# A nanobody against a pyridoxamine 5'-phosphate oxidase domain protein

The target is a pyridoxamine 5'-phosphate oxidase N-terminal domain-containing protein, and the binder is a nanobody (VHH) of 123 residues.

Target sequence: MTKLDDDARKILEGKNFIFLATVNPDGSPQVTPTWVDTDGHYVLINTAVGRVKHRNVKKNPQVALAITEQGNPYKLVMIKGRVIEEVTGHVAEDHIDKMAKKYTGAEKYQNRRPGEKRVLLKIEPHHVSRMR

Starting nanobody: DVQLVESGGGLVQPGGSLRLSCAASGRIDSRYAMGWFRQAPGKEREFIGAIGGFSGRTYYALSEKGRFTISRDNSKNTLYLQMNSLRPEDTAVYYCAASFFRISEEAEDWDYWGQGTLVTVSS

Co-folded model of the target and the binder:
């Protein structure tokens, strides 16, 4: 198990956006920016059930991630990893509220669509690299 | 070729304890998430909790009050539910479920199911 070192954890814990790359059914890449969290072992990404990135990792759990420190594009972490678990229900709904507080200051995530279900993706890092 | 077989159900007095087992076979191995649901007469299946395959982490329903503990023995490919301080309201058929890495409170999101084991809590 590749571990997240202190520098990687700090960048992931900050208010930085992470770019998540997933693989489409035809093998082509998709990349999207998103909010990010970590529990010290996994990279945590919250999205909605049925989004392209969610459907992609269901078929192919291999992912790549890139994140830079806000304001310093050369202080970055790149992660090659695998989605090893997804969680729905109150765990995922509470987590997106936590992320809204982290990134916007709001106590609750305010952009839910009617019928939307959140999903929390746990990503195991397999390779962690840095520029600089 | 996939099988989930629950065992350990039965009659128990209020306040008692019971441990349920769910033996998994076929393609269901340590990479799969496994969980417990229950269904009381006339009610929908209710999520109790689950354990992640790769992560090994446990997740419990928000309504869970700490009386139930989920564990897994990967060498035996067996999921357990330890139930303590049982009450008549715990009377239900208890189901084991498995899913490739997905953990959900919704029964329809789980791919494989056992036949269930009956737990009756009565004096």
């Amino acid at each position: 198990m590749t571990k997240l070192d202190d520098d990687a954890r700090k960048i992931l814990e900050g208010k930085n956006f992470i770019f998540l790359a997933t693989v489409n059914p035809d093998g082509s890449p998709q990349v999207t920016p998103t909010w990010v969290d970590t529990d010290g072992h996994y990279v945590l990404i919250n999205t909605a059930v049925g989004r392209v990135k969610h459907r992609n990792v269901k078929k192919n759990p291999q992912v790549a991630l890139a994140i830079t420190e806000q304001g310093n594009p050369y202080k970055l972490v790149m992660i090659k990893g695998r989605v090893i678990e997804e969680v729905t229900g109150h765990v995922a709904e509470d987590h997106i509220d936590k992320m809204a507080k982290k990134y916007t200051g709001a106590e609750k995530y305010q952009n839910r669509r009617p019928g939307e279900k959140r999903v929390l993706l746990k990503i195991e890092p397999h390779h962690v690299s840095r520029m600089r | 070729d996939v099988q989930l077989v629950e065992s350990g159900g039965g009659l128990v007095q209020p306040g008692g304890s019971l441990r349920l087992s769910c033996a998994a076979s076929g393609r269901i191995d340590s990479r799969y998430a496994m969980g417990w649901f229950r269904q009381a007469p006339g009610k929908e299946r209710e999520f109790i909790g689950a354990i992640g395959g790769f992560s090994g982490r446990t997740y419990y329903a928000l309504s869970e009050k700490g009386r139930f503990t989920i564990s897994r023995d990967n060498s035996k490919n067996t999921l357990y539910l330890q139930m303590n301080s049982l009450r008549p309201e715990d009377t239900a058929v208890y189901y084991c479920a498995a899913s490739f890495f997905r953990i959900s409170e919704e029964a329809e999101d789980w791919d494989y199911w056992g036949q269930g084991t009956l737990v009756t809590v009565s004096s």

The target site centres on a strand running from Val83 to Val87, followed by a loop at Thr88 and Gly89 and a helix bearing His90 and Val91. Tyr42, Lys58 and Lys122 lie nearby. Numbering is sequential along each chain, with no antibody scheme applied.

All structures and binding effects are modelled and scored by computer, not measured. Each candidate mutates the best design so far and is compared with it.

## CDR2 and CDR3 along the target strand

The first candidate, F54I+S104G, is a far better predicted binder than the starting nanobody, which cannot be placed on the target with confidence. Now Ile54 in CDR2 rests against the target's Ile84, while Gly104 in CDR3 just brushes the target's Thr88. Isoleucine may fit that hydrophobic spot more neatly than a ring, and glycine may let the loop bend more freely, but their contributions cannot be separated. Both mutations are carried forward.

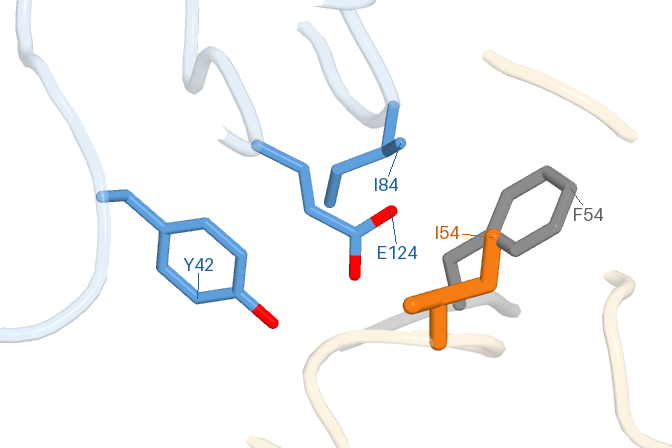
F54I, with the old side chain in gray, the new one in orange, and target residues Tyr42, Ile84 and Glu124 in blue. Each close-up shows one of several predicted models, with close polar atoms joined by dashes; the text goes by what most predictions agree on, which may be fewer bonds.

With R57S, the modelled interface improves. Arg57 in CDR2 holds its positive charge close to the target's Lys122, whereas Ser57 forms a hydrogen bond with that lysine. Exchanging a repulsion for a polar contact is the likely benefit, and Ser57 is kept.

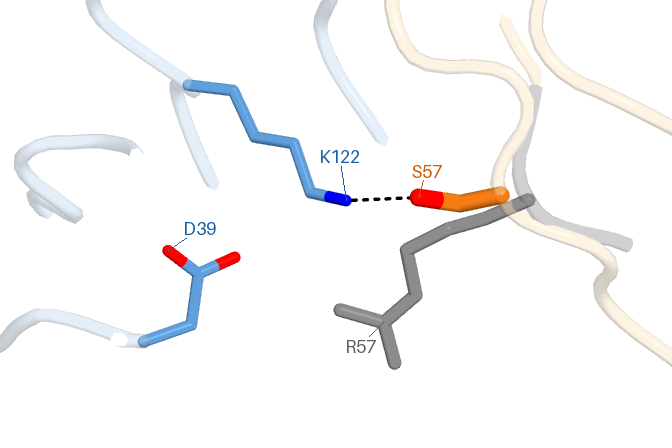
R57S beside the target's Asp39 and Lys122.

I54F+I103L is predicted to bind far worse. Phe54 still meets the target's Ile84. Like Ile103, Leu103 in CDR3 lies against the target's Glu85 and forms backbone hydrogen bonds with Glu86 and Thr88, and it also reaches Val87. These contacts do not explain the drop, and neither mutation can be blamed individually from this pair.

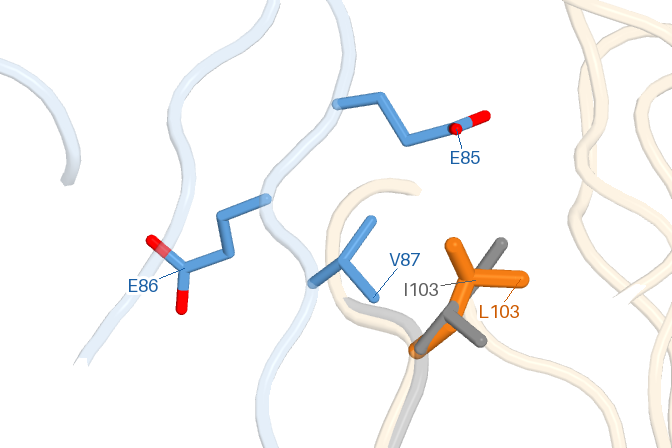
I103L with the target's Glu85, Glu86 and Val87.

The related pair I54F+I103V is inferior by the score. Phe54 again contacts the target's Ile84, and Val103 keeps the isoleucine's partners while adding the target's Val87. The loss is smaller than with leucine in the same background, which suggests that position 103 prefers a side chain branched at the beta carbon, a shape suited to an extended backbone. Both isoleucines stay.

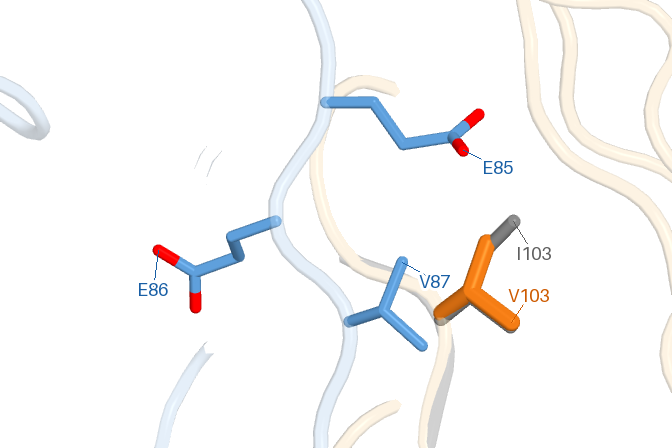
I103V with the target's Glu85, Glu86 and Val87.

R102D gives a far poorer predicted binder. Arg102 in CDR3 sits near the like charge of the target's Lys58, but it also lies along Glu86 and forms a salt bridge with it. With Asp102, the nanobody has no reliable placement. A short acidic side chain probably repels Glu86, outweighing any attraction to Lys58.

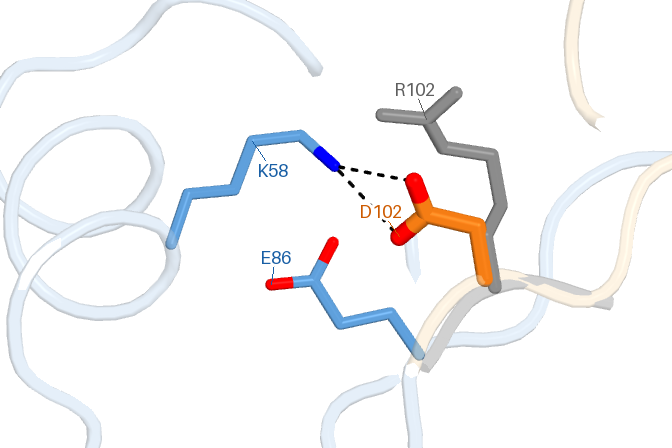
R102D near the target's Lys58 and Glu86.

## Around the target's Glu85

Under G53K+S55N, both in CDR2, the modelled interface deteriorates. Gly53 only grazes the target's Glu85, whereas Lys53 contacts Ile84 and Glu85 and hydrogen-bonds with both. However, Ser55 rests on the target's Tyr42 and hydrogen-bonds to Glu85, while Asn55 merely skims His41 and Tyr42. Elsewhere, the binder's Ile54 leaves Ile84, and its Ser57 and Tyr59 lose their respective hydrogen bonds to Lys122 and Glu85. Although the binder's Glu105 gains contact with the target's His90, the disruption across CDR2 seems to cost more than the new contacts return.

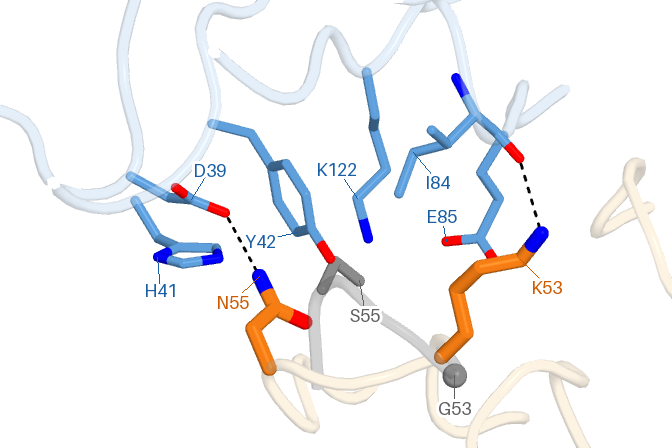
G53K+S55N, with the old binder laid onto the new pose, among target residues including Tyr42, Ile84, Glu85 and Lys122.

I103H is expected to hurt greatly. Ile103 combines side-chain packing on the target's Glu85 with backbone pairing to Glu86 and Thr88, but with histidine no dependable complex emerges. A flat, polar ring may fit poorly where the two backbones must lie close together.

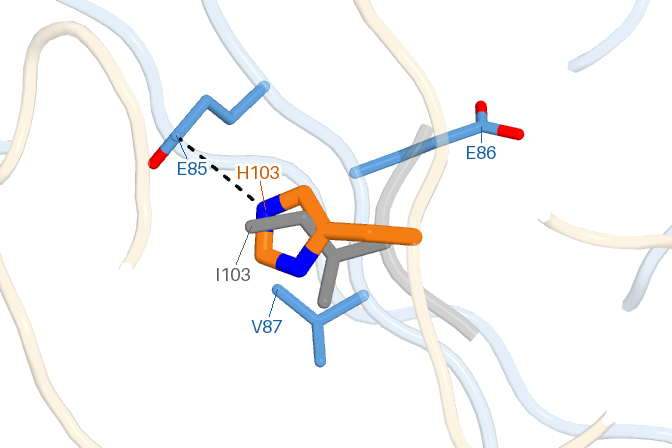
I103H facing the target's Glu85, Glu86 and Val87.

S55Y+Y59D is far inferior by the score. The binder's Ser55 and Tyr59 both hydrogen-bond to the target's Glu85, and Tyr59 also bonds to Lys122 and lies across Glu85, Val87 and Val91. The variant's position on the target is uncertain, so its contacts cannot be read. Crowding from Tyr55 and repulsion between Asp59 and the target's Glu85 are both plausible causes.

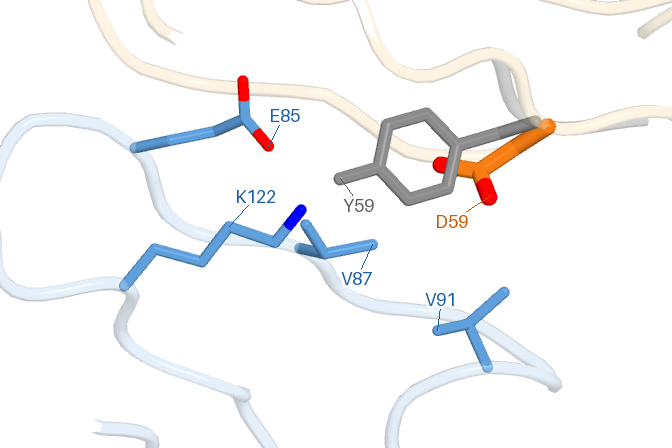
Y59D, with the variant laid onto the earlier design's pose, beside the target's Glu85, Val87, Val91 and Lys122.

G52A leaves predicted binding about the same. Glycine and alanine at this CDR2 position both make only glancing contact with the target's Glu85. The binder's Tyr59 and Ile103 stop packing against that glutamate, apparently at little net cost. The extra methyl group offers no clear advantage, so Gly52 remains.

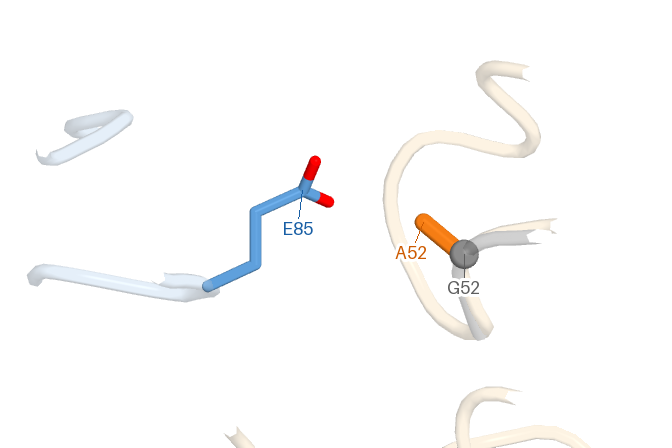
G52A next to the target's Glu85.

## CDR3 near the target's Glu86 and Thr88

On its own, I103L is predicted to bind far worse. Leu103 retains the contact with the target's Glu85 and the backbone hydrogen bonds to Glu86 and Thr88, so the contacts offer no explanation. The candidate does show that leucine is sufficient for a large loss, without Phe54. Because leucine and isoleucine are isomers, the position of the branch probably matters more than size.

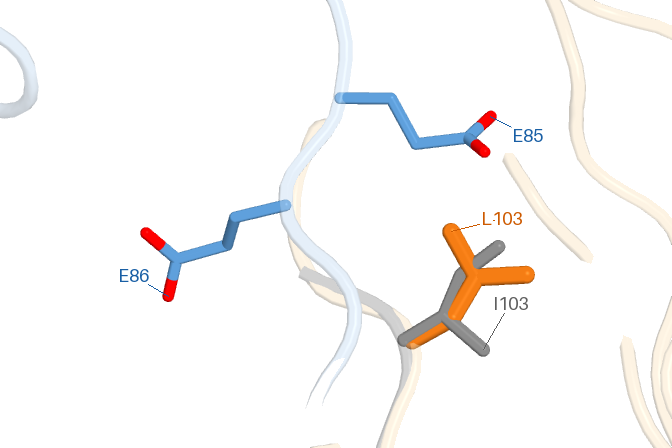
I103L against the target's Glu85 and Glu86.

With D109M, the modelled interface deteriorates sharply. Asp109 in CDR3 scarcely reaches the target's Thr88, and Met109 only brushes Thr88 and Glu86. The binder's Glu106 even gains a salt bridge to the target's Lys117. Nothing in these contacts accounts for the loss.

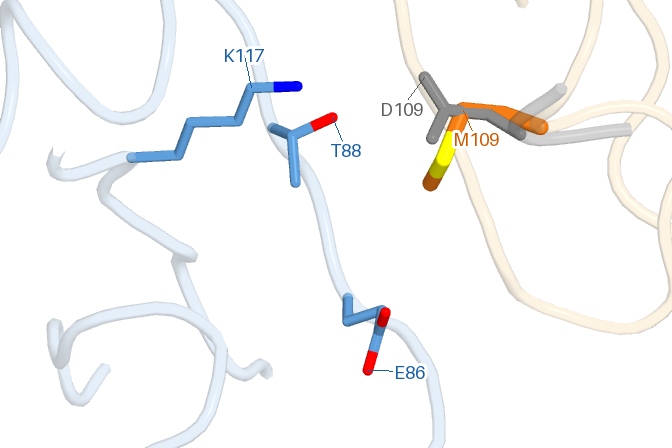
D109M with the target's Glu86, Thr88 and Lys117.

At the same position, D109Y yields a far poorer predicted binder. Tyr109 makes fuller contact with the target's Thr88 than aspartate does, and the bridge from the binder's Glu106 to the target's Lys117 appears again. Since both larger, uncharged replacements fare badly despite added contacts, Asp109 may help maintain the shape of CDR3.

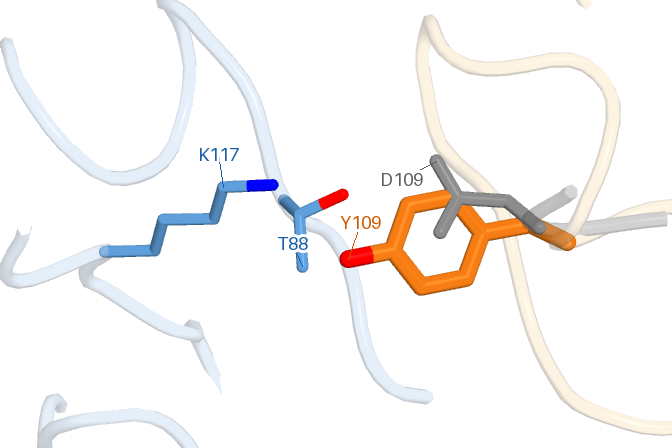
D109Y with the target's Thr88 and Lys117.

## CDR2 near the target's Lys122

S57R+I103V is inferior by the score. Arg57 replaces the serine's hydrogen bond to the target's Lys122 with a nearby like charge, while Val103 preserves the isoleucine's contacts with the target's Glu85, Glu86 and Thr88. Given the earlier result for R57S alone, arginine could well explain the decline, leaving valine's own effect unresolved.

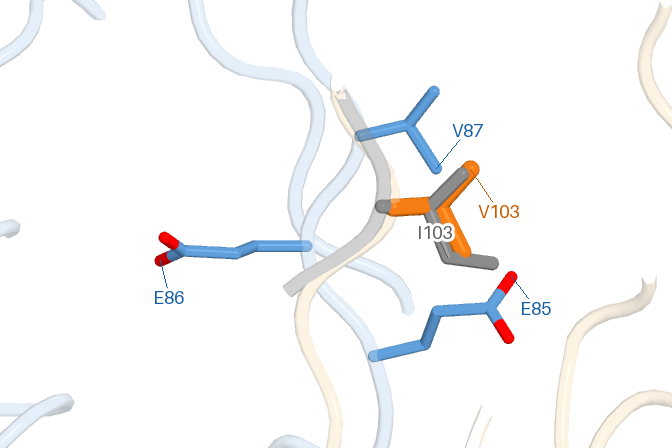
I103V alongside the target's Glu85, Glu86 and Val87.

Y59F is expected to hurt badly. Phe59 still covers the target's Val87 and Val91, but it loses the tyrosine's hydrogen bonds to Glu85 and Lys122, along with its packing against Glu85. A new contact between the binder's Glu105 and the target's His90 does not compensate. Only a hydroxyl has been removed, which argues that its link to the target's charged side chains is a major part of this interface.

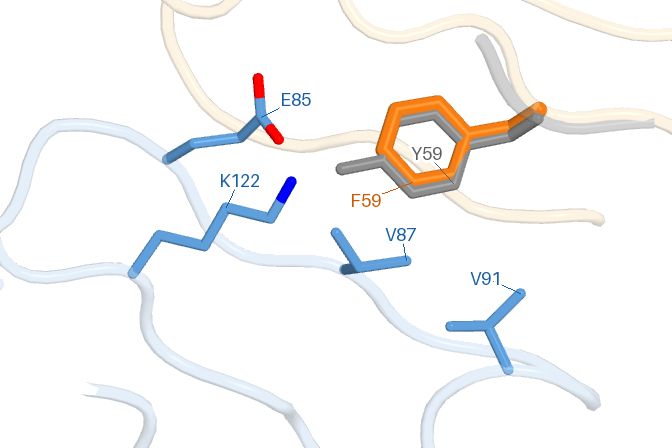
Y59F among the target's Glu85, Val87, Val91 and Lys122.

## Around the target's Ile84

F101L is a better predicted binder than the best design so far. Phe101 in CDR3 spreads over the target's Val83, Ile84 and Glu86, whereas Leu101 packs only against Ile84 and keeps the backbone hydrogen bond to Glu86. Farther along the loop, the binder's Glu105 comes to rest on the target's His90. The smaller side chain may let CDR3 settle more comfortably, even though it touches less of the target itself. Leu101 is carried forward.

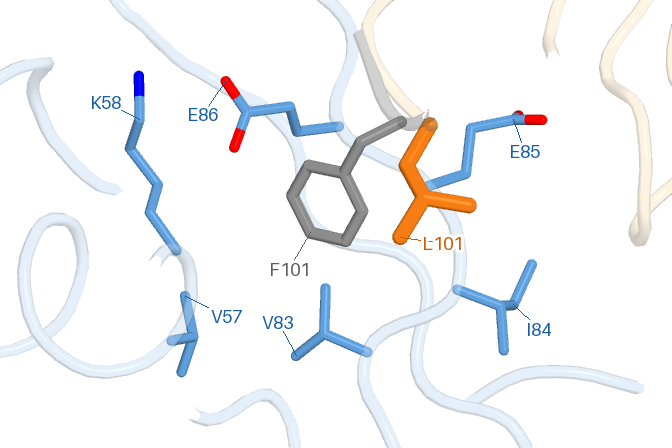
F101L with target residues including Lys58, Val83, Ile84 and Glu86.

On that background, I54V+R102A is predicted to bind worse. Val54 still meets the target's Ile84, though with a smaller side chain. Arg102, which in this design lies along the target's Glu86 without the earlier salt bridge, becomes an alanine that hardly reaches it. The like charge near the target's Lys58 is gone, but reduced packing at either position may outweigh that relief. Neither mutation is kept.

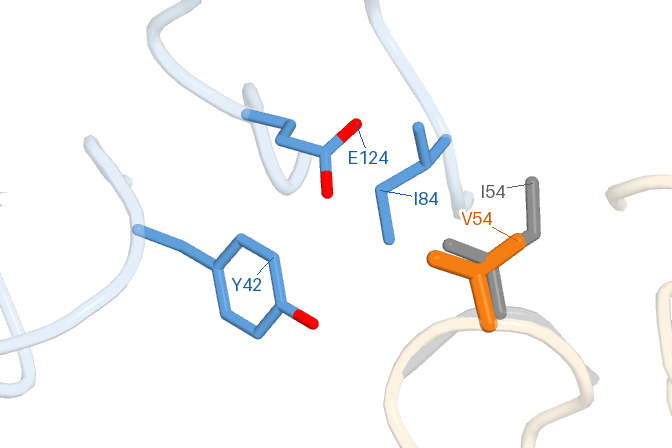
I54V near the target's Tyr42, Ile84 and Glu124.

## The interface as a whole

The best design overall carries F54I+R57S+F101L+S104G. It is predicted to bind far better than the starting nanobody, and its interface is modelled with confidence.

Final nanobody: DVQLVESGGGLVQPGGSLRLSCAASGRIDSRYAMGWFRQAPGKEREFIGAIGGISGSTYYALSEKGRFTISRDNSKNTLYLQMNSLRPEDTAVYYCAASFLRIGEEAEDWDYWGQGTLVTVSS

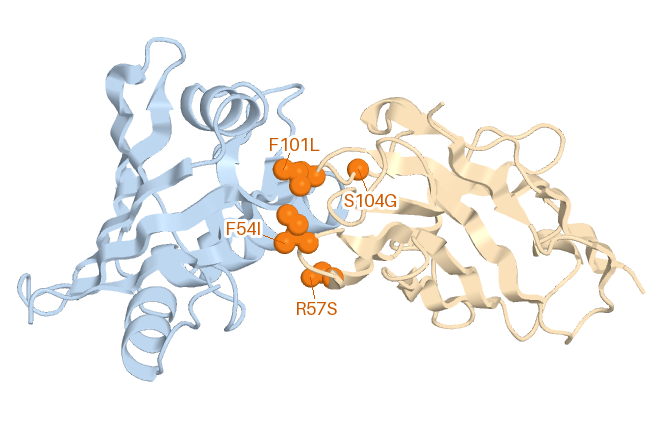
The final complex, with the target in pale blue, the binder in pale orange, and the side chains that differ from the start as orange spheres.

The predictions favor a binder whose CDR3 pairs its backbone with the target's, through Leu101 to Glu86 and through Ile103 to Glu86 and Thr88. They prefer leucine to phenylalanine at binder position 101, the long side chain of arginine to aspartate at 102, and beta-branched isoleucine at 103. Beyond Gly104, the binder's Glu105 contacts the target's Gly89 and hydrogen-bonds with His90, which framework residue Leu62 also touches.

In CDR2, they favor hydroxyl groups facing the target's charges: Ser55 toward Glu85, Ser57 toward Lys122, and Tyr59 toward both, with its ring over Val87 and Val91. The binder's Ile54 supplies an aliphatic partner for the target's Ile84, although no candidate tests that position alone.

The binder changes they disfavor are a positive charge at 57, loss of the hydroxyl at 59, an acid at 102, leucine or histidine at 103, and bulky replacements for Asp109. Enlarging positions 53 and 55 together is also expected to hurt.